# Mutations at a minibinder interface with 3-hydroxyacyl-CoA dehydrogenase

The binder covers a largely hydrophobic surface formed by two β-strands of the target and the helices and loops around them. The target is the 3-hydroxyacyl-CoA dehydrogenase NAD binding domain protein from Trichostrongylidae.

Target sequence: MRQLTLCADVPSAVCNAVYIIEAVVEKKEVKEAIFTEAQNHCPPNALLITNTSSIRLVDLLPSMRDHARFAGLHFFNPVPVMKLVEVVSTPETSNETHQKLVDFCKSLGKQPVSCKVC

Starting binder, 78 residues: SLESKKIKKFKKRIKKNAKKLGLDAKEVLKYFDFLLDIAELVLERRELGYSHDMVMIFDKNINPLALAIEPSSSSSSQ

Predicted starting complex, target first:
């Protein structure tokens, strides 16, 4: 049986998470609200990740408590067959966070490519 | 399976709620399908011994908020 759970609230979903991937609507204020709530309940070492294609990651930084653990992951459709994944860093994303995301993508059988945004 | 049935019901709710909010329901469902594809990859790799504790968060207003892949055991200190 799969270990996938549909959670009804953010606190119960994130309280033991290592990778937190946000996929809400492409509205900055909605993403900021979600990240704020997740950060109040997640472990301090969790990675905060957005899959946004339309919002600059640097514009989300003011809502981040720990800029070093914030980054992006951009998968390409069709996801099951496309090997390319962009691992997106801000100037403040730590090397450790970046490398963890590269390793995560490789573990999924993907070919990660590093991208930096300002 | 029952899990597939739950996901199908969840998609119907996402579509209905996206329309209520004036959002493009087709685009919102593409995000959900995209994240389900990632979750499936993670679950397949857990059977191979990789340990990835992951949460994907959807819009609260669209319903239910998160897909959680259960964390690995954390009893390492005892």
């Amino acid at each position: 049986m799969r270990q996938l759970t549909l959670c009804a609230d953010v606190p119960s979903a994130v309280c033991n998470a290592v990778y937190i991937i946000e996929a809400v609507v492409e509205k900055k204020e909605v993403k900021e609200a979600i990240f704020t709530e997740a950060q109040n309940h997640c472990p301090p070492n969790a990675l905060l990740i957005t899959n946004t294609s339309s919002i600059r990651l640097v514009d989300l930084l003011p809502s981040m408590r720990d800029h070093a653990r914030f980054a992006g992951l951009h998968f390409f459709n069709p996801v099951p067959v496309m090997k390319l994944v962009e691992v997106v860093s801000t100037p403040e994303t730590s090397n450790e966070t970046h490398q963890k995301l590269v390793d995560f993508c490789k573990s999924l059988g993907k070919q990660p490519v590093s991208c930096k945004v300002c | 399976s029952l899990e597939s049935k739950k996901i199908k019901k969840f998609k119907k709710r996402i579509k209905k709620n996206a329309k209520k909010l004036g959002l493009d329901a087709k685009e919102v469902l593409k995000y959900f399908d995209f994240l389900l594809d990632i979750a499936e990859l993670v679950l397949e790799r857990r059977e191979l011994g990789y340990s990835h504790d992951m949460v994907m968060i959807f819009d609260k207003n669209i319903n239910p908020l998160a897909l959680a892949i259960e964390p690995s055991s954390s009893s390492s200190s005892q």

All structures and changes in binding described here are computed, and none is measured. Each step mutates the incumbent, the best design so far. Mutations are always in the binder, and three-letter names denote target residues unless marked otherwise.

## The second helix and the target's N-terminus

Step 1 changes leucine 43 to serine and phenylalanine 58 to valine. The leucine rests against Arg2 and Gln3, while the phenylalanine, in a loop, grazes Ala23, Val24 and Ile34. When the pair is modeled, the complex is essentially unaffected, and the incumbent stays. Serine hydrogen-bonds to the Met1 backbone, perhaps offsetting the lost packing.

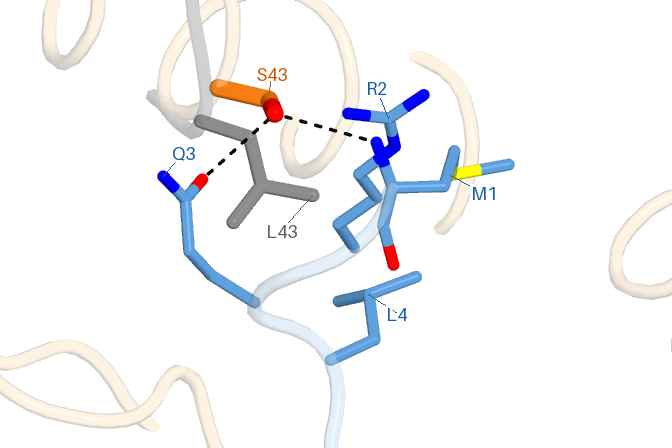
Leucine 43 (gray) to serine (orange), with target Met1, Arg2, Gln3 and Leu4 in blue. These views use one predicted model apiece and draw its polar contacts as dashes; a bond that most other predictions lack is treated as absent in the text.

Step 2 changes the same leucine 43 to phenylalanine, and leucine 67, a second-strand residue against Leu4 and Leu6, to phenylalanine. The binder is predicted to hold the target about as firmly, so neither is kept. The pose shifts, and position 43 gains Leu4 while position 67 loses most of its packing, possibly an even trade.

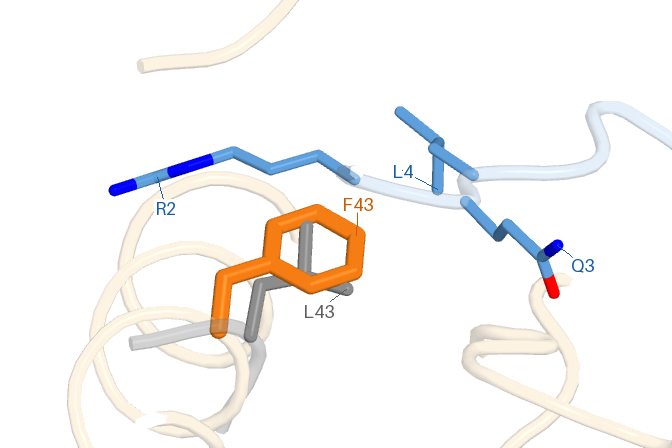
Leucine 43 to phenylalanine, with target Arg2, Gln3 and Leu4.

Step 3 changes tyrosine 31, which lies against Glu26, to asparagine, and leucine 43 to methionine. The pair strengthens predicted binding, and both are carried forward. Asparagine lightly contacts the loop from Ala23 to Val25, and methionine meets Gln3 and Leu4. A smaller residue by the loop or a flexible one by the strand may fit better, but their effects cannot be separated.

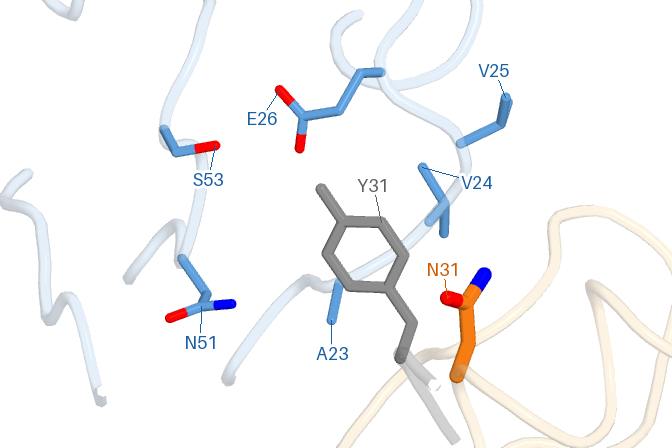
Tyrosine 31 to asparagine, with target Ala23 to Glu26, Asn51 and Ser53.

## The first strand and its hydrophobic surroundings

Step 4 changes aspartate 53 to glutamate and isoleucine 57 to leucine. The aspartate's backbone pairs with Val18 and Tyr19; the isoleucine pairs with Ile21 and Ala23 and touches Ile34. Predicted affinity stays about the same, and neither is adopted. Glutamate trades the Val18 hydrogen bond for packing, and leucine adds Ile20 and Glu22. These conservative mutations probably preserve enough of the strand pairing.

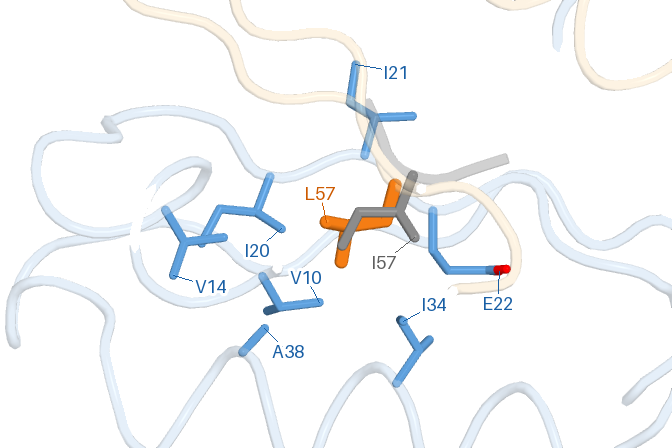
Isoleucine 57 to leucine, with target residues including Ile20, Ile21, Glu22 and Ile34.

Step 5 changes serine 1, which has no stable contact, to glycine, and valine 55, which sits against Ala13, Val14 and Ala17, to alanine. In the prediction, this variant seems to bind far more strongly, and it becomes the incumbent. Alanine retains Ala13, Val14 and the backbone bonds to Tyr19 and Ile21. Elsewhere, binder Lys60 gains Ala33 and binder Leu65 pairs with Cys7. Because glycine also lacks steady contacts, a closer strand fit around alanine is the likelier cause, though neither mutation is tested alone.

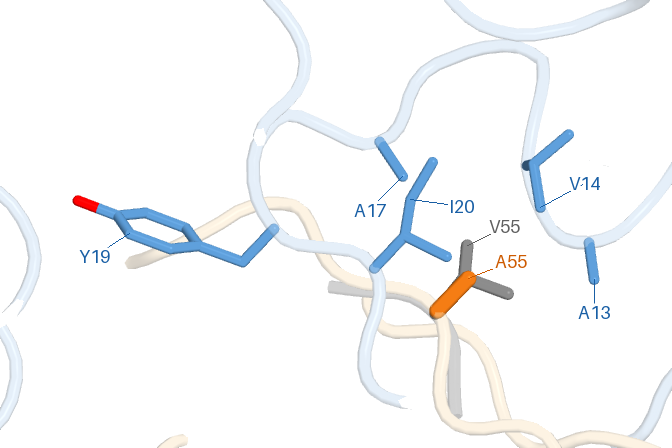
Valine 55 to alanine, with target Ala13, Val14, Ala17, Tyr19 and Ile20.

Step 6 changes methionine 54, nestled among Tyr19, Ile21 and Phe104, to isoleucine, and the lightly engaged phenylalanine 58 to glycine. The modeled complex is greatly destabilized, and both are dropped. Isoleucine keeps the same partners, but binder Val42 loses Phe104 and Leu108. Branching at position 54 or added flexibility at 58 may disturb the neighboring packing.

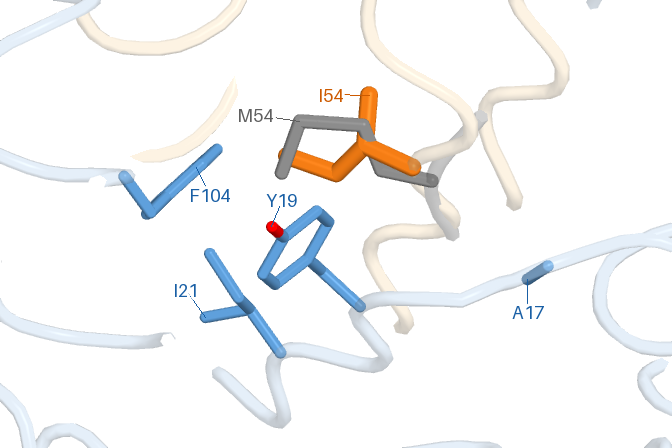
Methionine 54 to isoleucine, with target Ala17, Tyr19, Ile21 and Phe104.

Step 7 changes valine 42, which faces Phe104 and Leu108 from the second helix, to asparagine, and phenylalanine 58 to methionine. The binder is expected to hold the target far less firmly, so the incumbent stands. Asparagine keeps only Leu108, and its polar amide probably suits this nonpolar patch poorly, although methionine may contribute.

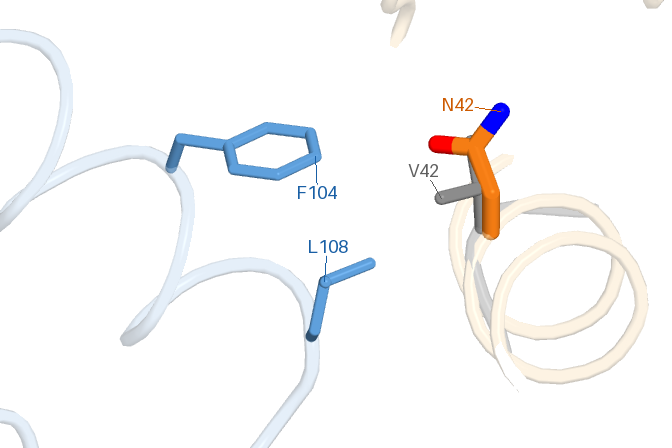
Valine 42 to asparagine, with target Phe104 and Leu108.

## The target's central strand and adjoining loop

Step 8 changes asparagine 31 to aspartate and lysine 60 to glutamate. In the incumbent, the asparagine hydrogen-bonds to the Ala23 backbone and the lysine lies along Ala33 and Ile34. Predicted affinity falls sharply, and the pair is discarded. Neither new residue keeps a steady contact. Aspartate lacks the amide's hydrogen-bond donor, and glutamate may be repelled by Glu37, the lysine's salt-bridge partner in the starting design.

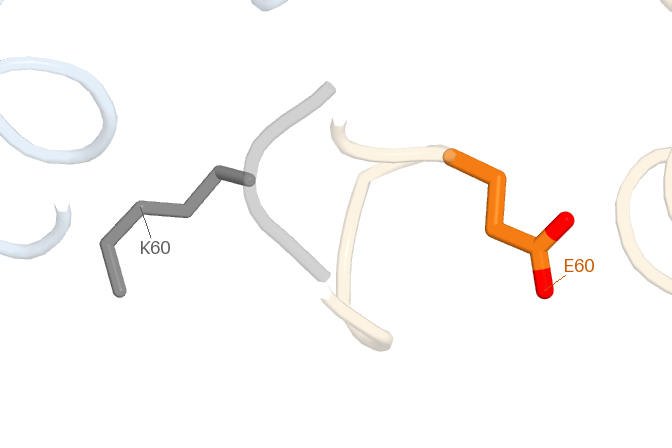
Lysine 60 to glutamate, with the old binder laid onto the new pose and no target residue close enough to draw.

Step 9 changes asparagine 31 to tryptophan and phenylalanine 58 to tryptophan, both beside Ala23. The modeled variant appears to bind far less strongly and is set aside. Position 31 loses its hydrogen bond and only brushes Asn51, while position 58 remains marginal. The bulky rings seem to offer little in return.

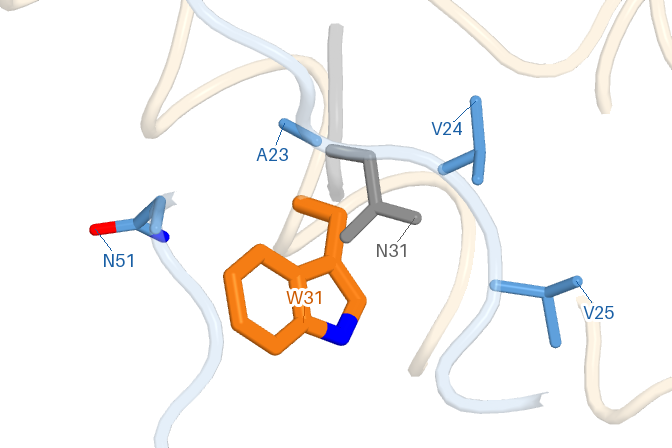
Asparagine 31 to tryptophan, with target Ala23, Val24, Val25 and Asn51.

Step 10 changes phenylalanine 10, a first-helix residue against Leu6, to arginine, and alanine 55, against Ala13 and Val14, to phenylalanine. When these are modeled, the complex is strongly destabilized, and neither is retained. Arginine still reaches Leu6, but the pose shifts and backbone bonds to Val18 and Tyr19 disappear. The ring at position 55 plausibly pries the strands apart.

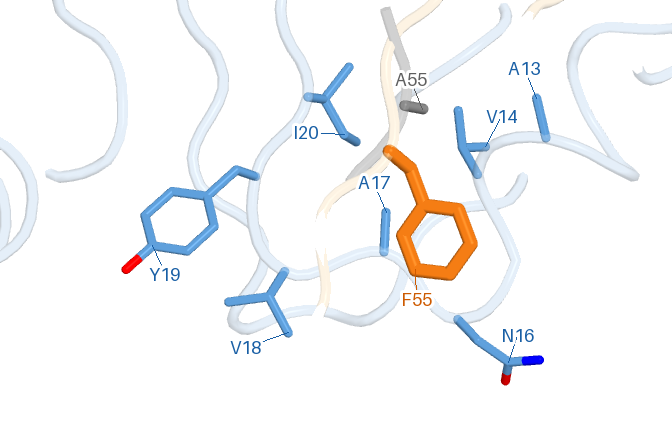
Alanine 55 to phenylalanine, with target residues including Ala13, Val14, Val18 and Tyr19.

Step 11 changes asparagine 31 to leucine and phenylalanine 58 to leucine, again beside Ala23. The pair greatly weakens predicted binding and is rejected. Position 31 now leans on Val25, and position 58 skims Val24 and Ile34. Since valine at 58 is tolerated in step 1, the lost Ala23 hydrogen bond is the likelier cause.

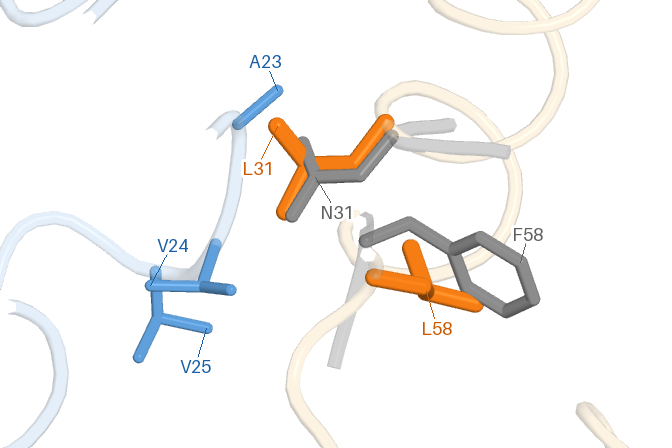
Asparagine 31 to leucine and phenylalanine 58 to leucine, with target Ala23, Val24 and Val25.

## Along the target's N-terminal strand

Step 12 changes glutamate 27, a second-helix residue grazing Val25, to lysine, and isoleucine 69, a second-strand residue against Arg2, to tyrosine. Predicted affinity drops steeply, leaving the incumbent in place. Lysine finds no stable partner, tyrosine contacts Gln3 and Leu4 instead, and binder Met43 also loses Arg2. Disrupted packing around Arg2 may be responsible.

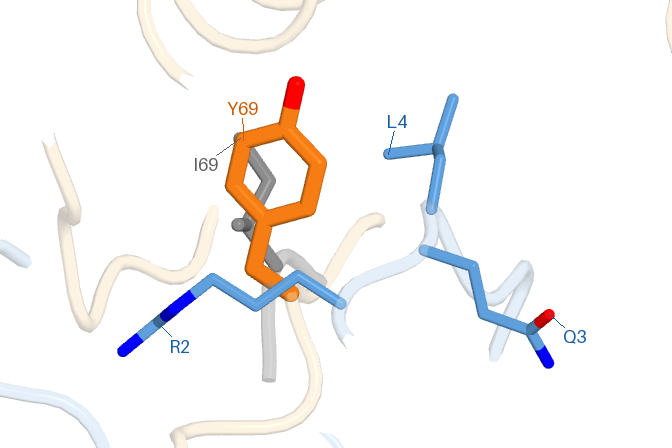
Isoleucine 69 to tyrosine, with target Arg2, Gln3 and Leu4.

Step 13 changes arginine 46, a helix residue just reaching Met1 and Arg2, to lysine, and asparagine 63, a loop residue against Ala8, to lysine. The variant is computed to bind far less strongly and is not kept. Position 46 still grazes Arg2, while position 63 loses Ala8. These modest changes do not explain so large a drop.

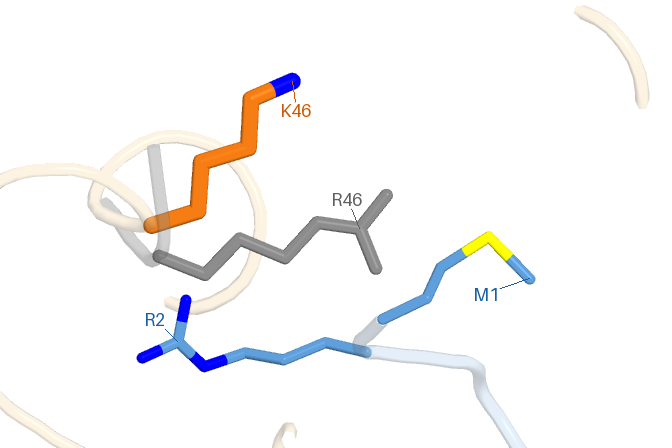
Arginine 46 to lysine, with target Met1 and Arg2.

Step 14 changes alanine 39, a helix residue against Leu4, to tryptophan, and aspartate 53, now salt-bridged to Arg2, to arginine. The modeled complex is much less stable, and both are dropped. Tryptophan keeps Leu4 and arginine keeps the backbone pairing, but the salt bridge is gone. Charge repulsion, crowding by tryptophan or both could account for the loss.

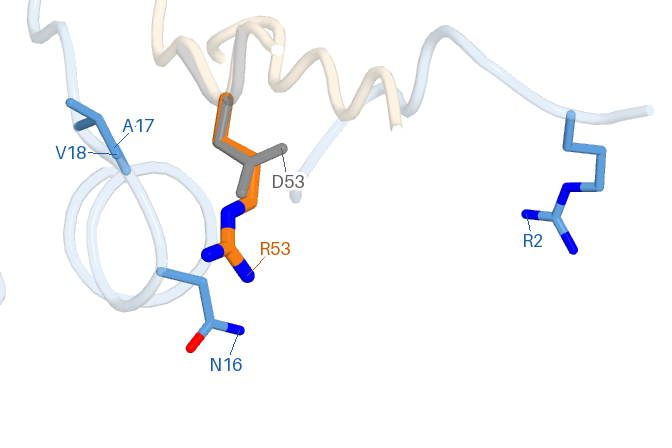
Aspartate 53 to arginine, with target Arg2, Asn16, Ala17 and Val18.

Step 15 changes methionine 56, against Ile21, to leucine, and glutamate 70, whose backbone pairs with Gln3, to arginine. With these strand mutations, the binder is predicted to hold the target far less firmly, and the incumbent remains. Both contacts persist, and arginine adds a bond to the Ser12 backbone. Some packing on Tyr19, Ala33 and Ala8 is lost elsewhere, but the cause is unclear.

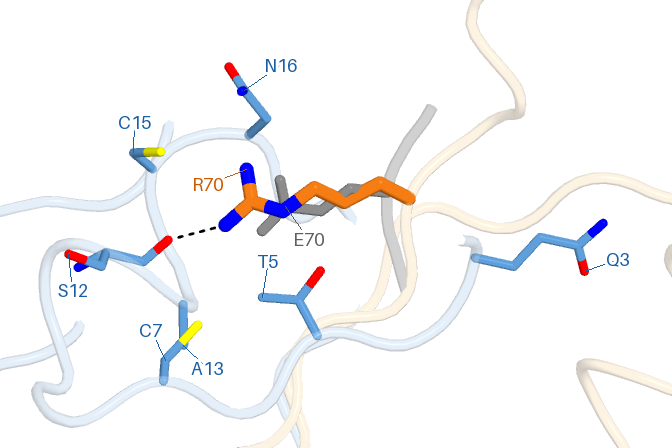
Glutamate 70 to arginine, with target residues including Gln3, Thr5 and Ser12.

Step 16 changes phenylalanine 32, a helix residue against Leu6, to tyrosine, and alanine 66, whose backbone pairs with Cys7, to methionine. The pair greatly weakens predicted binding and is discarded. Tyrosine loses Leu6, while methionine adds packing against Cys7, Asp9, Val10 and Ala13. The hydroxyl may be unwelcome at a nonpolar site, or methionine may crowd the strand.

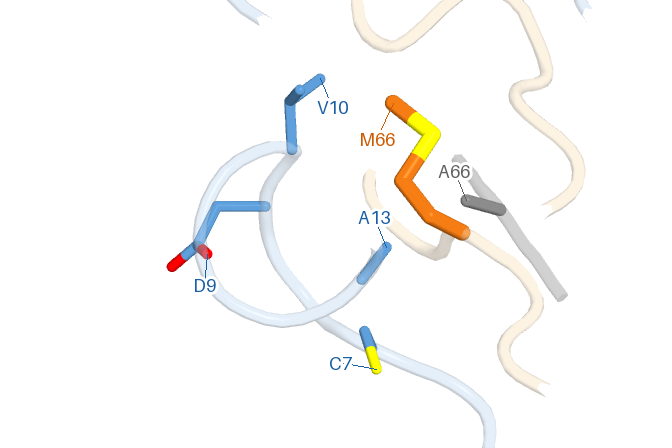
Alanine 66 to methionine, with target Cys7, Asp9, Val10 and Ala13.

## The whole interface

The best design comes from step 5 and is predicted to bind far better than the start, with a confidently modeled interface. It carries serine 1 to glycine, tyrosine 31 to asparagine, leucine 43 to methionine and valine 55 to alanine.

Final binder: GLESKKIKKFKKRIKKNAKKLGLDAKEVLKNFDFLLDIAELVMERRELGYSHDMAMIFDKNINPLALAIEPSSSSSSQ

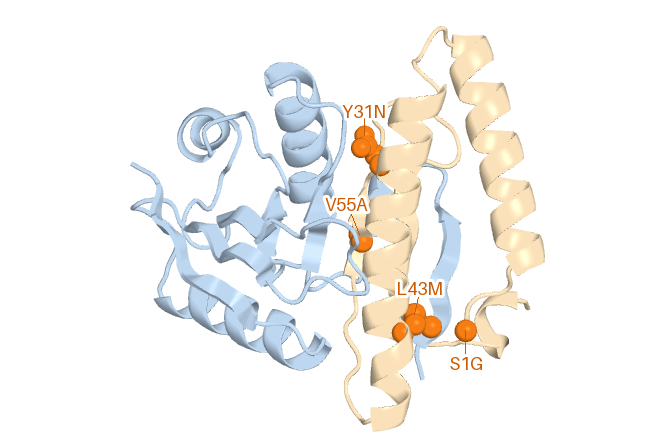
The final complex, with the target pale blue, the binder pale orange and side chains that differ from the start as orange spheres.

The predictions favor a binder that pairs its backbone with both target strands, through positions 53 to 57 and 65 to 70. Nonpolar side chains support this pairing: binder Val42 and Met54 against target Phe104, binder Phe34 and Ile38 against target Phe75, and binder Phe10, Phe32 and Leu67 against target Leu6.

Because all mutations come in pairs, single-position preferences are inferences. The models favor a small residue at binder position 55, a compact neutral hydrogen-bond donor at 31, an acidic residue at 53 near target Arg2, and lysine at 60, while position 43 accepts varied side chains. They disfavor bulk at 55, polarity at 42, charge reversal at 53 or 60, and acidic or large hydrophobic residues at 31. Extra contacts by one side chain do not reliably improve predicted binding.